# Reshaping a minibinder against an actinomycete ferredoxin

The target was a ferredoxin from Actinomycetes, a member of a family of small iron–sulfur proteins that carry electrons.

Target sequence: MTGGCPTVLGNGNLVPRLRGSIVKVRADNERCEAHGQCWMVDEDLFTLDDDGYSTLGAGVDVPPGKEAVAQAGVDACPLQALRIDA

The starting design was a helical minibinder of 94 residues: SIRKRRLKILKELLKDFEKISDAFVEDVEDFSEEAIEDFKESMREVRNPAYEELVELVAEDKSEEVVEKYKKSMEENFEIHVQFAIERAKERNQ

The site on the target combined an exposed hydrophobic patch at Trp39 and Met40, the polar His35 and Gln37, a loop bearing Pro78, and scattered acids, including Glu33, Glu43 and Asp51. The binder approached it mainly with its first and third helices.

All structures and outcomes here were computed, so any judgment of binding reflects predicted interface quality without experimental support. Each step made a mutation in the incumbent, the best design up to that point, and was compared with it.

## Step 1: V58N

Val58, in the binder's second helix, rested against the target's His35. With asparagine there, the design was about level by the score, and the starting design remained the incumbent. Asn58 only grazed His35, suggesting that this background could tolerate a looser contact.

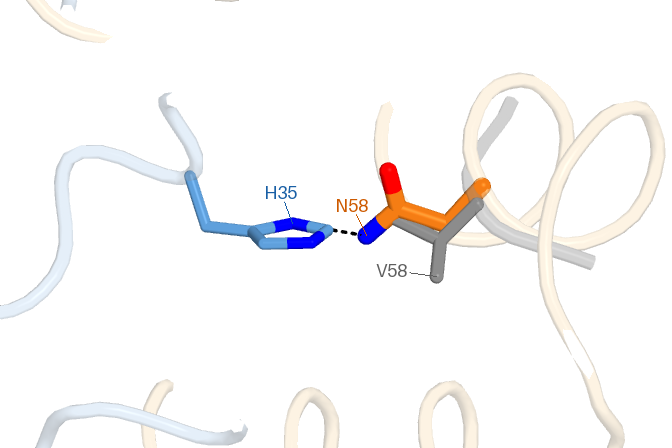
V58N near target His35, with the old binder laid onto the new pose, the old side chain gray, the new one orange and target residues blue. These views use one predicted model apiece and draw its polar contacts as dashes; the text counts only contacts that most of the models share.

## Step 2: H81E

His81, in the binder's third helix, hydrogen-bonded to the backbone of target Met40. The glutamate variant was far inferior by the score, and no reliable pose emerged. Histidine can donate a hydrogen bond to a backbone carbonyl and a carboxylate cannot, which may explain the result.

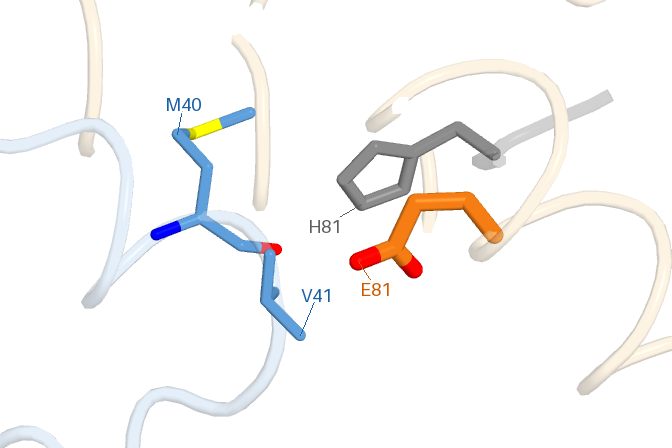
H81E beside target Met40 and Val41.

## Step 3: H81L

Leucine next replaced His81 and its bond to the target's Met40 backbone. By the score, this was inferior. Leu81 lay against Met40 and binder Ile80 reached target Ala72, but binder Ser73 and Met74 lost their packing with target Gln37. Hydrophobic contact apparently did not repay the missing hydrogen bond.

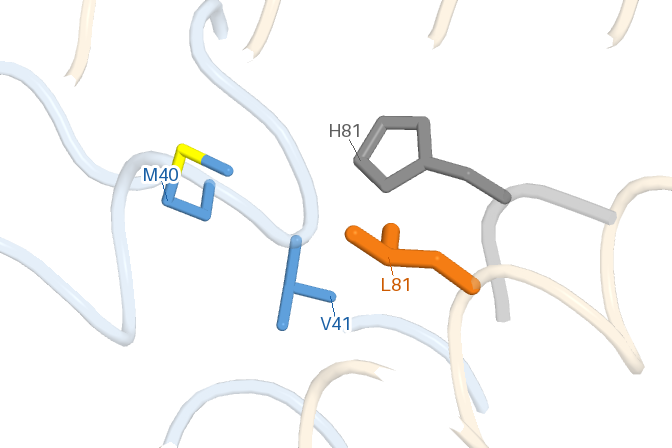
H81L with target Met40 and Val41.

## Step 4: R6L

Arg6, in the binder's first helix, hydrogen-bonded to the backbone of target Glu33 and Ala34. Leucine proved far inferior by the score. It merely brushed target Ala34 and His35, and other contacts shifted, with binder Leu10 leaving target Trp39 and binder Val66 meeting target Leu79. This loop probably needed arginine's reach and hydrogen-bond donors.

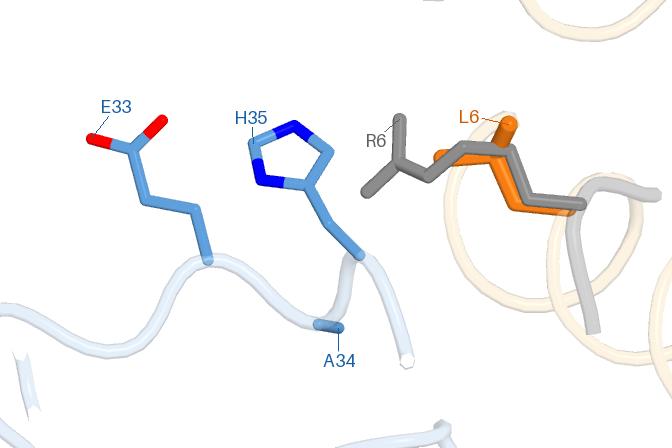
R6L next to target Glu33, Ala34 and His35.

## Step 5: V58Q

Binder Val58, the neighbor of target His35, became glutamine. The result was far inferior by the score, and the complex could not be modelled with confidence. The longer polar side chain may have fitted poorly, but there were no dependable contacts to confirm that.

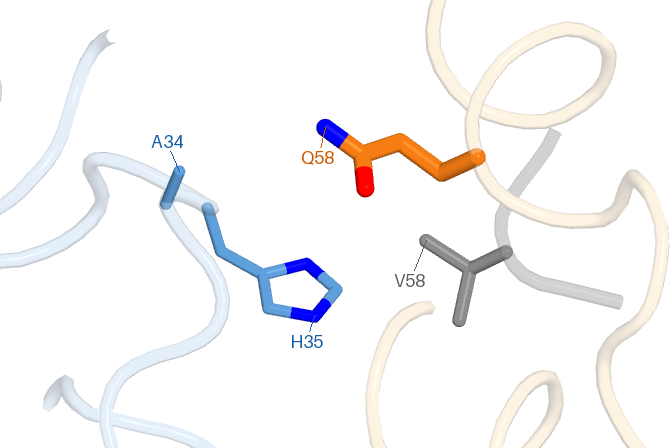
V58Q near target Ala34 and His35.

## Step 6: S73L

Ser73, in the binder's third helix, sat against target Gln37 and hydrogen-bonded to the backbone of target Ala76. Substituting leucine gave a design far inferior by the score. Leu73 contacted target Pro78 instead, and binder Asn77 lost its hydrogen bond to Gln37, while binder Val58 and Met74 lost packing. The added bulk probably disturbed a close polar fit.

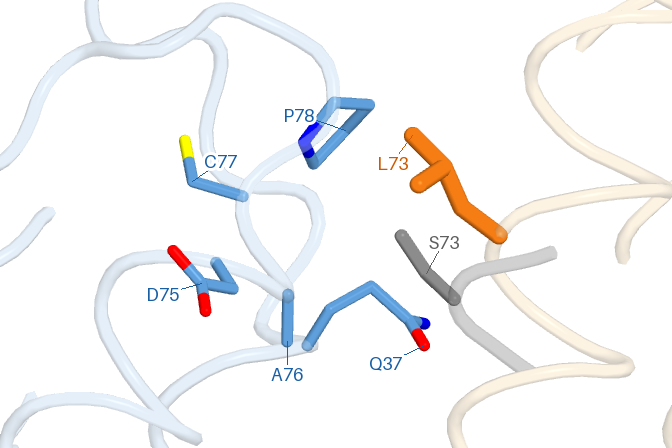
S73L among target Gln37, Ala76 and Pro78.

## Step 7: H81F

Phenylalanine offered a different ring in place of binder His81, which bonded to the backbone of target Met40. It was inferior by the score. Phe81 made only glancing contact with Met40, so a ring without polar nitrogens appeared insufficient.

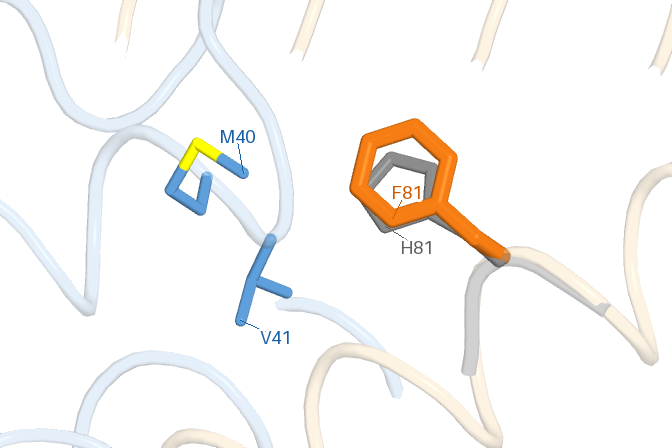
H81F alongside target Met40 and Val41.

## Step 8: S73Q

Binder Ser73, which touched target Gln37 and bonded to the backbone of target Ala76, was changed to glutamine. The score placed the variant as inferior. Gln73 lay against Ala76 and bonded to the backbone of target Asp75, but binder Lys69 left target Pro78, Met74 left Gln37, and binder Asp61 came near the like-charged target Glu33. Together with leucine, this suggested that small size mattered as well as polarity.

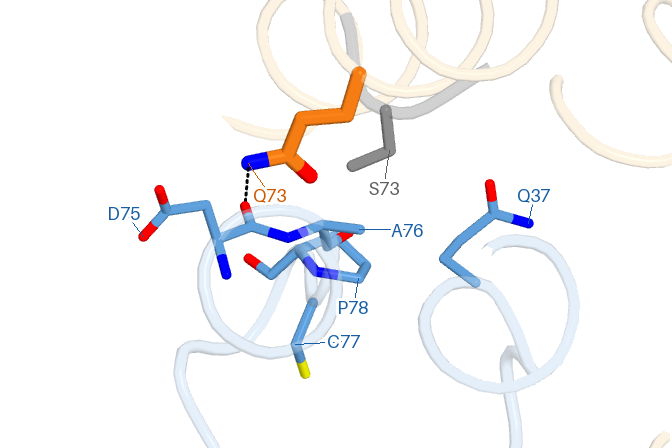
S73Q with target Gln37, Asp75, Ala76 and Pro78.

## Step 9: H81M

Flexible methionine took the place of binder His81, the partner of target Met40's backbone. This design was far inferior by the score. Met81 scarcely met target Met40 and Val41, and binder Met74 came away from target Gln37. Flexibility seemed no substitute for the hydrogen bond.

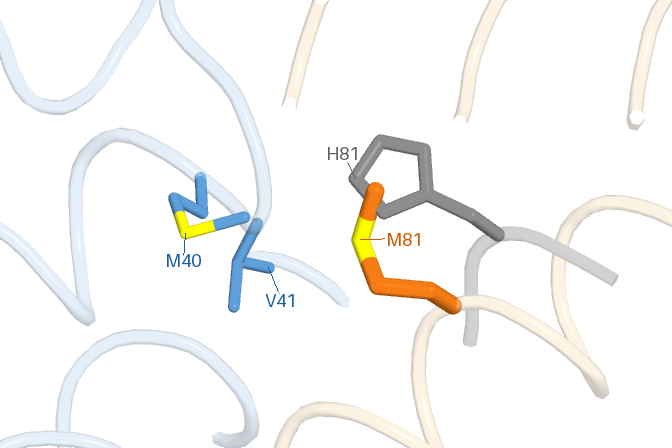
H81M facing target Met40 and Val41.

## Step 10: L14K

Leu14, in the binder's first helix, lay against target Trp39 and Glu43. Lysine was superior by the score, and this variant became the incumbent. Lys14 kept both contacts and added target Met40, while binder Arg6 gained a hydrogen bond to target His35. Lysine probably suited this boundary because its hydrocarbon stem could cover the hydrophobic patch while its charged tip approached the acid.

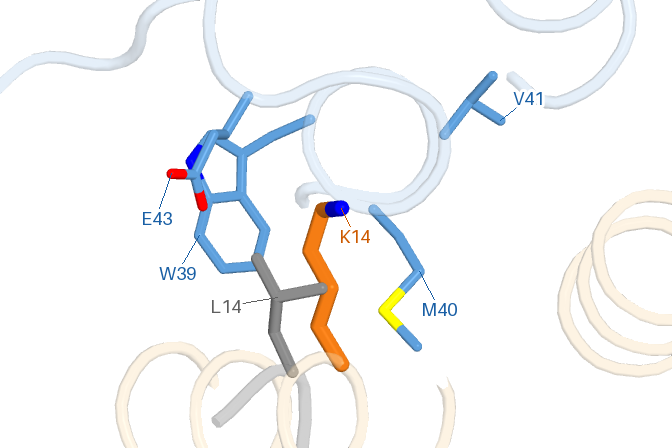
L14K with target Trp39, Met40 and Glu43.

## Step 11: K72P

Lys72, in the binder's third helix, had no persistent contact with the target. Proline there was far inferior by the score and left the pose uncertain. Lacking a backbone NH, proline likely distorted the helix that presented binder Tyr70, Ser73 and Asn77.

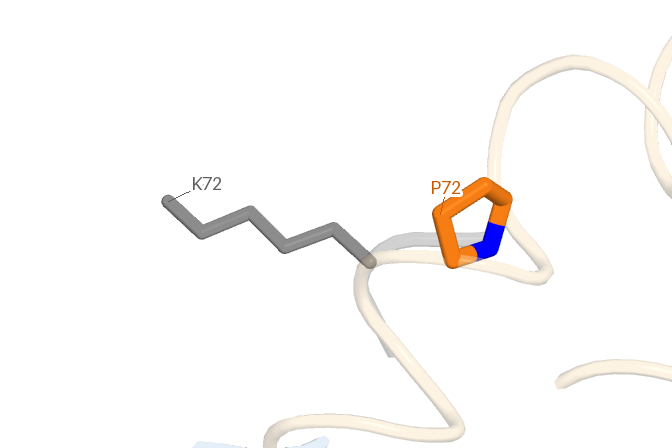
K72P, with the variant laid onto the earlier design's pose and no target residue close enough to draw.

## Step 12: Y70R

Tyr70, also in the binder's third helix, nestled against target His35 and Gln37 and hydrogen-bonded to the latter. By the score, arginine was far inferior. Arg70 bonded to His35 and touched target Pro78, but abandoned Gln37. Binder Arg6 lost its own bond to His35, and binder Met74 and Asn77 lost packing. Tyrosine's rigid ring and hydroxyl probably organized this region in a way arginine could not.

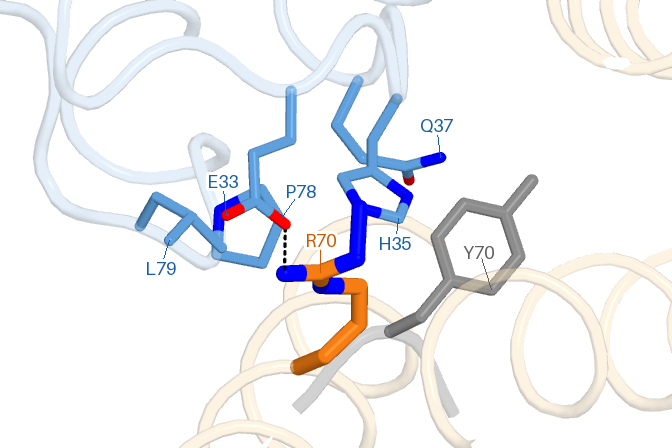
Y70R among target His35, Gln37 and Pro78.

## Step 13: K69L

Lys69, in the binder's third helix, leaned on target Pro78. The leucine variant was superior by the score and took over as incumbent, now carrying L14K+K69L. Leu69 touched the same proline, so the contacts alone did not explain the gain. Plausibly, leucine covered the nonpolar ring without the cost of shielding a charge from water.

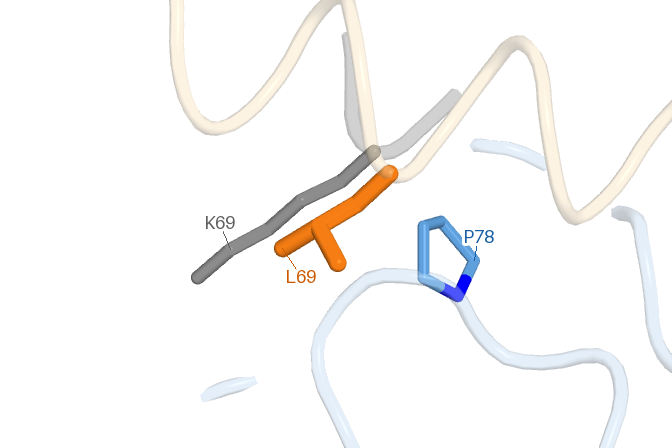
K69L against target Pro78.

## Step 14: V58N

Asparagine again replaced binder Val58 beside target His35, now in the L14K+K69L background. It came out far inferior by the score. Asn58 hydrogen-bonded to His35, while binder Arg6 switched from His35 to the backbone of target Glu33. Binder Arg3 also lost its salt bridge and backbone hydrogen bond with target Asp51. The new bond may have come at the expense of a network absent from the starting design.

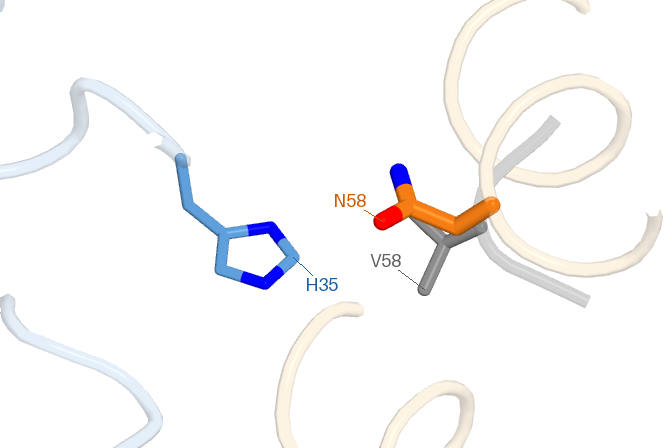
V58N beside target His35.

## Step 15: L69T

Binder Leu69, which covered target Pro78, became threonine. The score marked this as far inferior. Thr69 still touched Pro78, now joined by binder Tyr70, but binder Arg3 lost its bonds to target Asp51, and Arg6 traded target His35 for the Glu33 backbone. Threonine, shorter than either lysine or leucine and a poorer helix former, may have shifted how the binder sat.

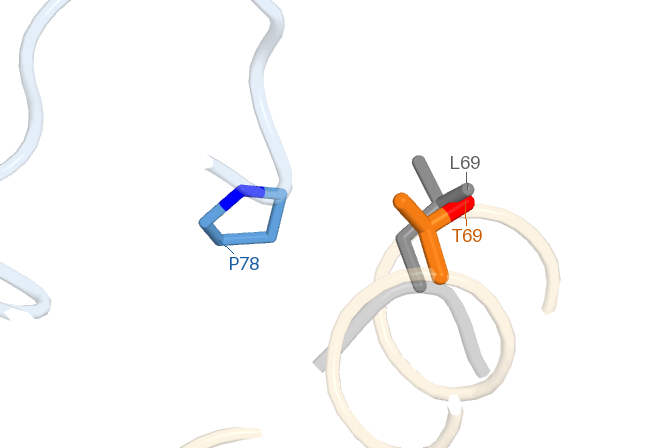
L69T next to target Pro78.

## Step 16: H81I

In this incumbent, binder His81 both touched target Met40 and bonded to its backbone. Isoleucine was far inferior by the score. Ile81 kept only the packing, while binder Ser73, Asn77 and Ile80 lost theirs with target Gln37, Met40 and Val41, respectively. As with the other replacements here, the missing hydrogen-bond donor was the likely problem.

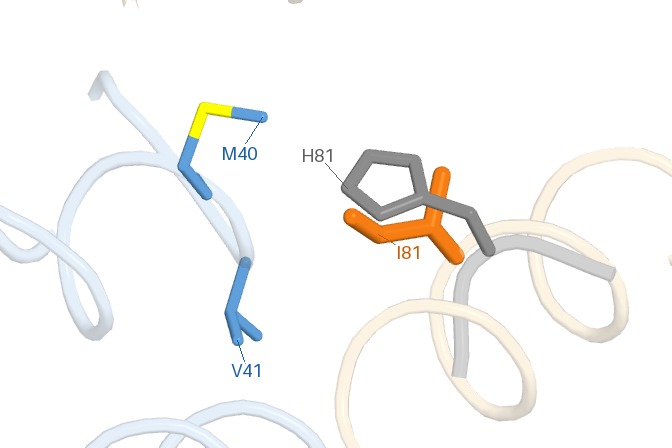
H81I near target Met40 and Val41.

## Step 17: E76L

Glu76, in the binder's third helix, only skimmed target Asp75 and Ala76. Changing it to leucine made a design superior by the score, and this became the incumbent. Leu76 settled against Asp75. Removing a negative charge beside an acid probably helped, as might the closer packing, though this mutation could not separate the two effects.

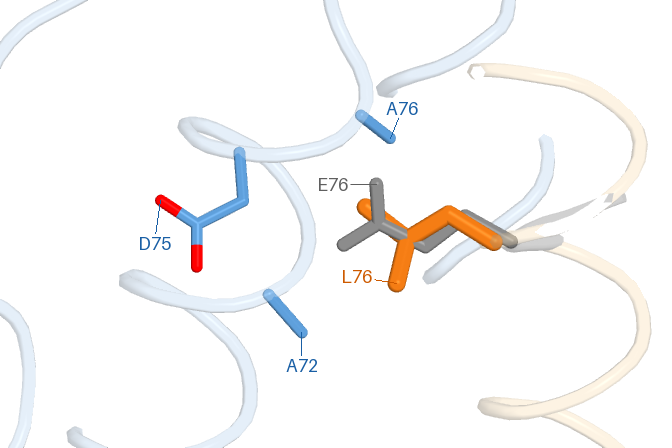
E76L with target Ala72, Asp75 and Ala76.

## Step 18: V58N

Binder Val58, still against target His35, was changed to asparagine in the L14K+K69L+E76L background. The variant was inferior by the score. Asn58 hardly reached His35, and binder Arg6 kept only packing there, bonding instead to the backbone of target Glu33. Binder Lys14 exchanged its salt bridge with target Glu43 for a bond to the Met40 backbone. Asparagine's cost thus seemed to depend on the surrounding network.

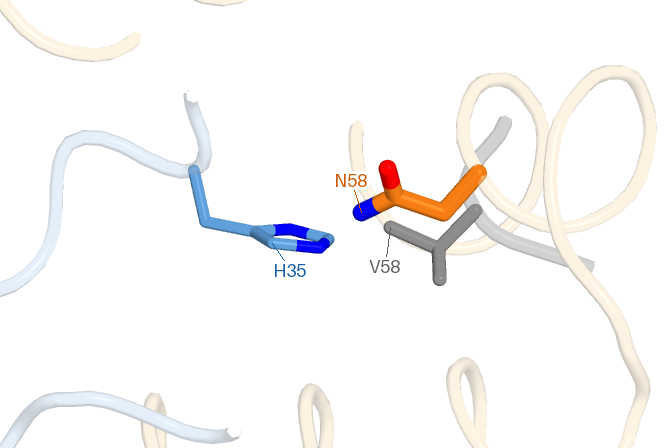
V58N adjacent to target His35.

## The resulting design

The best design overall carried L14K+K69L+E76L. It was far superior to the start by the score, and its interface was predicted with confidence.

Final sequence: SIRKRRLKILKELKKDFEKISDAFVEDVEDFSEEAIEDFKESMREVRNPAYEELVELVAEDKSEEVVELYKKSMELNFEIHVQFAIERAKERNQ

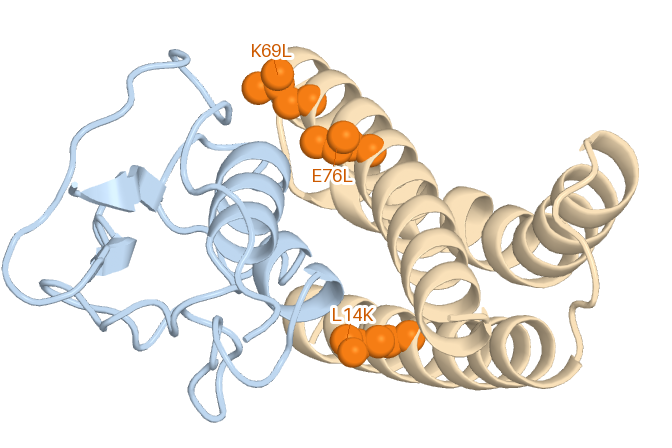
The final complex, with the target pale blue, the binder pale orange and the side chains of L14K+K69L+E76L as orange spheres.

## What the predictions favored against this target

The predictions favored a precise polar arrangement along the binder's third helix. Tyr70 supplied a ring and a hydrogen bond to target Gln37, small Ser73 bonded to the backbone of target Ala76, and His81 bonded to that of target Met40. Every replacement tried at these positions was inferior. Binder Asn77 also bonded to Gln37, although it was never varied.

In the first helix, the models favored long, positively charged side chains: Arg6 for target Ala34 and His35, and Lys14 to lie across target Trp39 and Met40 and pair with Glu43. Binder Arg3 and Lys4 paired with target Asp51, while binder Leu10, Leu13 and Phe17 covered Met40, though these positions went untested.

Toward the edges, nonpolar residues fared best: leucine at binder position 69 over target Pro78, leucine at 76 against target Asp75, and valine at 58 beside target His35. The predictions argued against proline within the third helix, bulk at binder position 73, glutamate at 76 or 81, threonine at 69 and polar amides at 58. They also discouraged trading an established hydrogen bond for hydrophobic contact alone.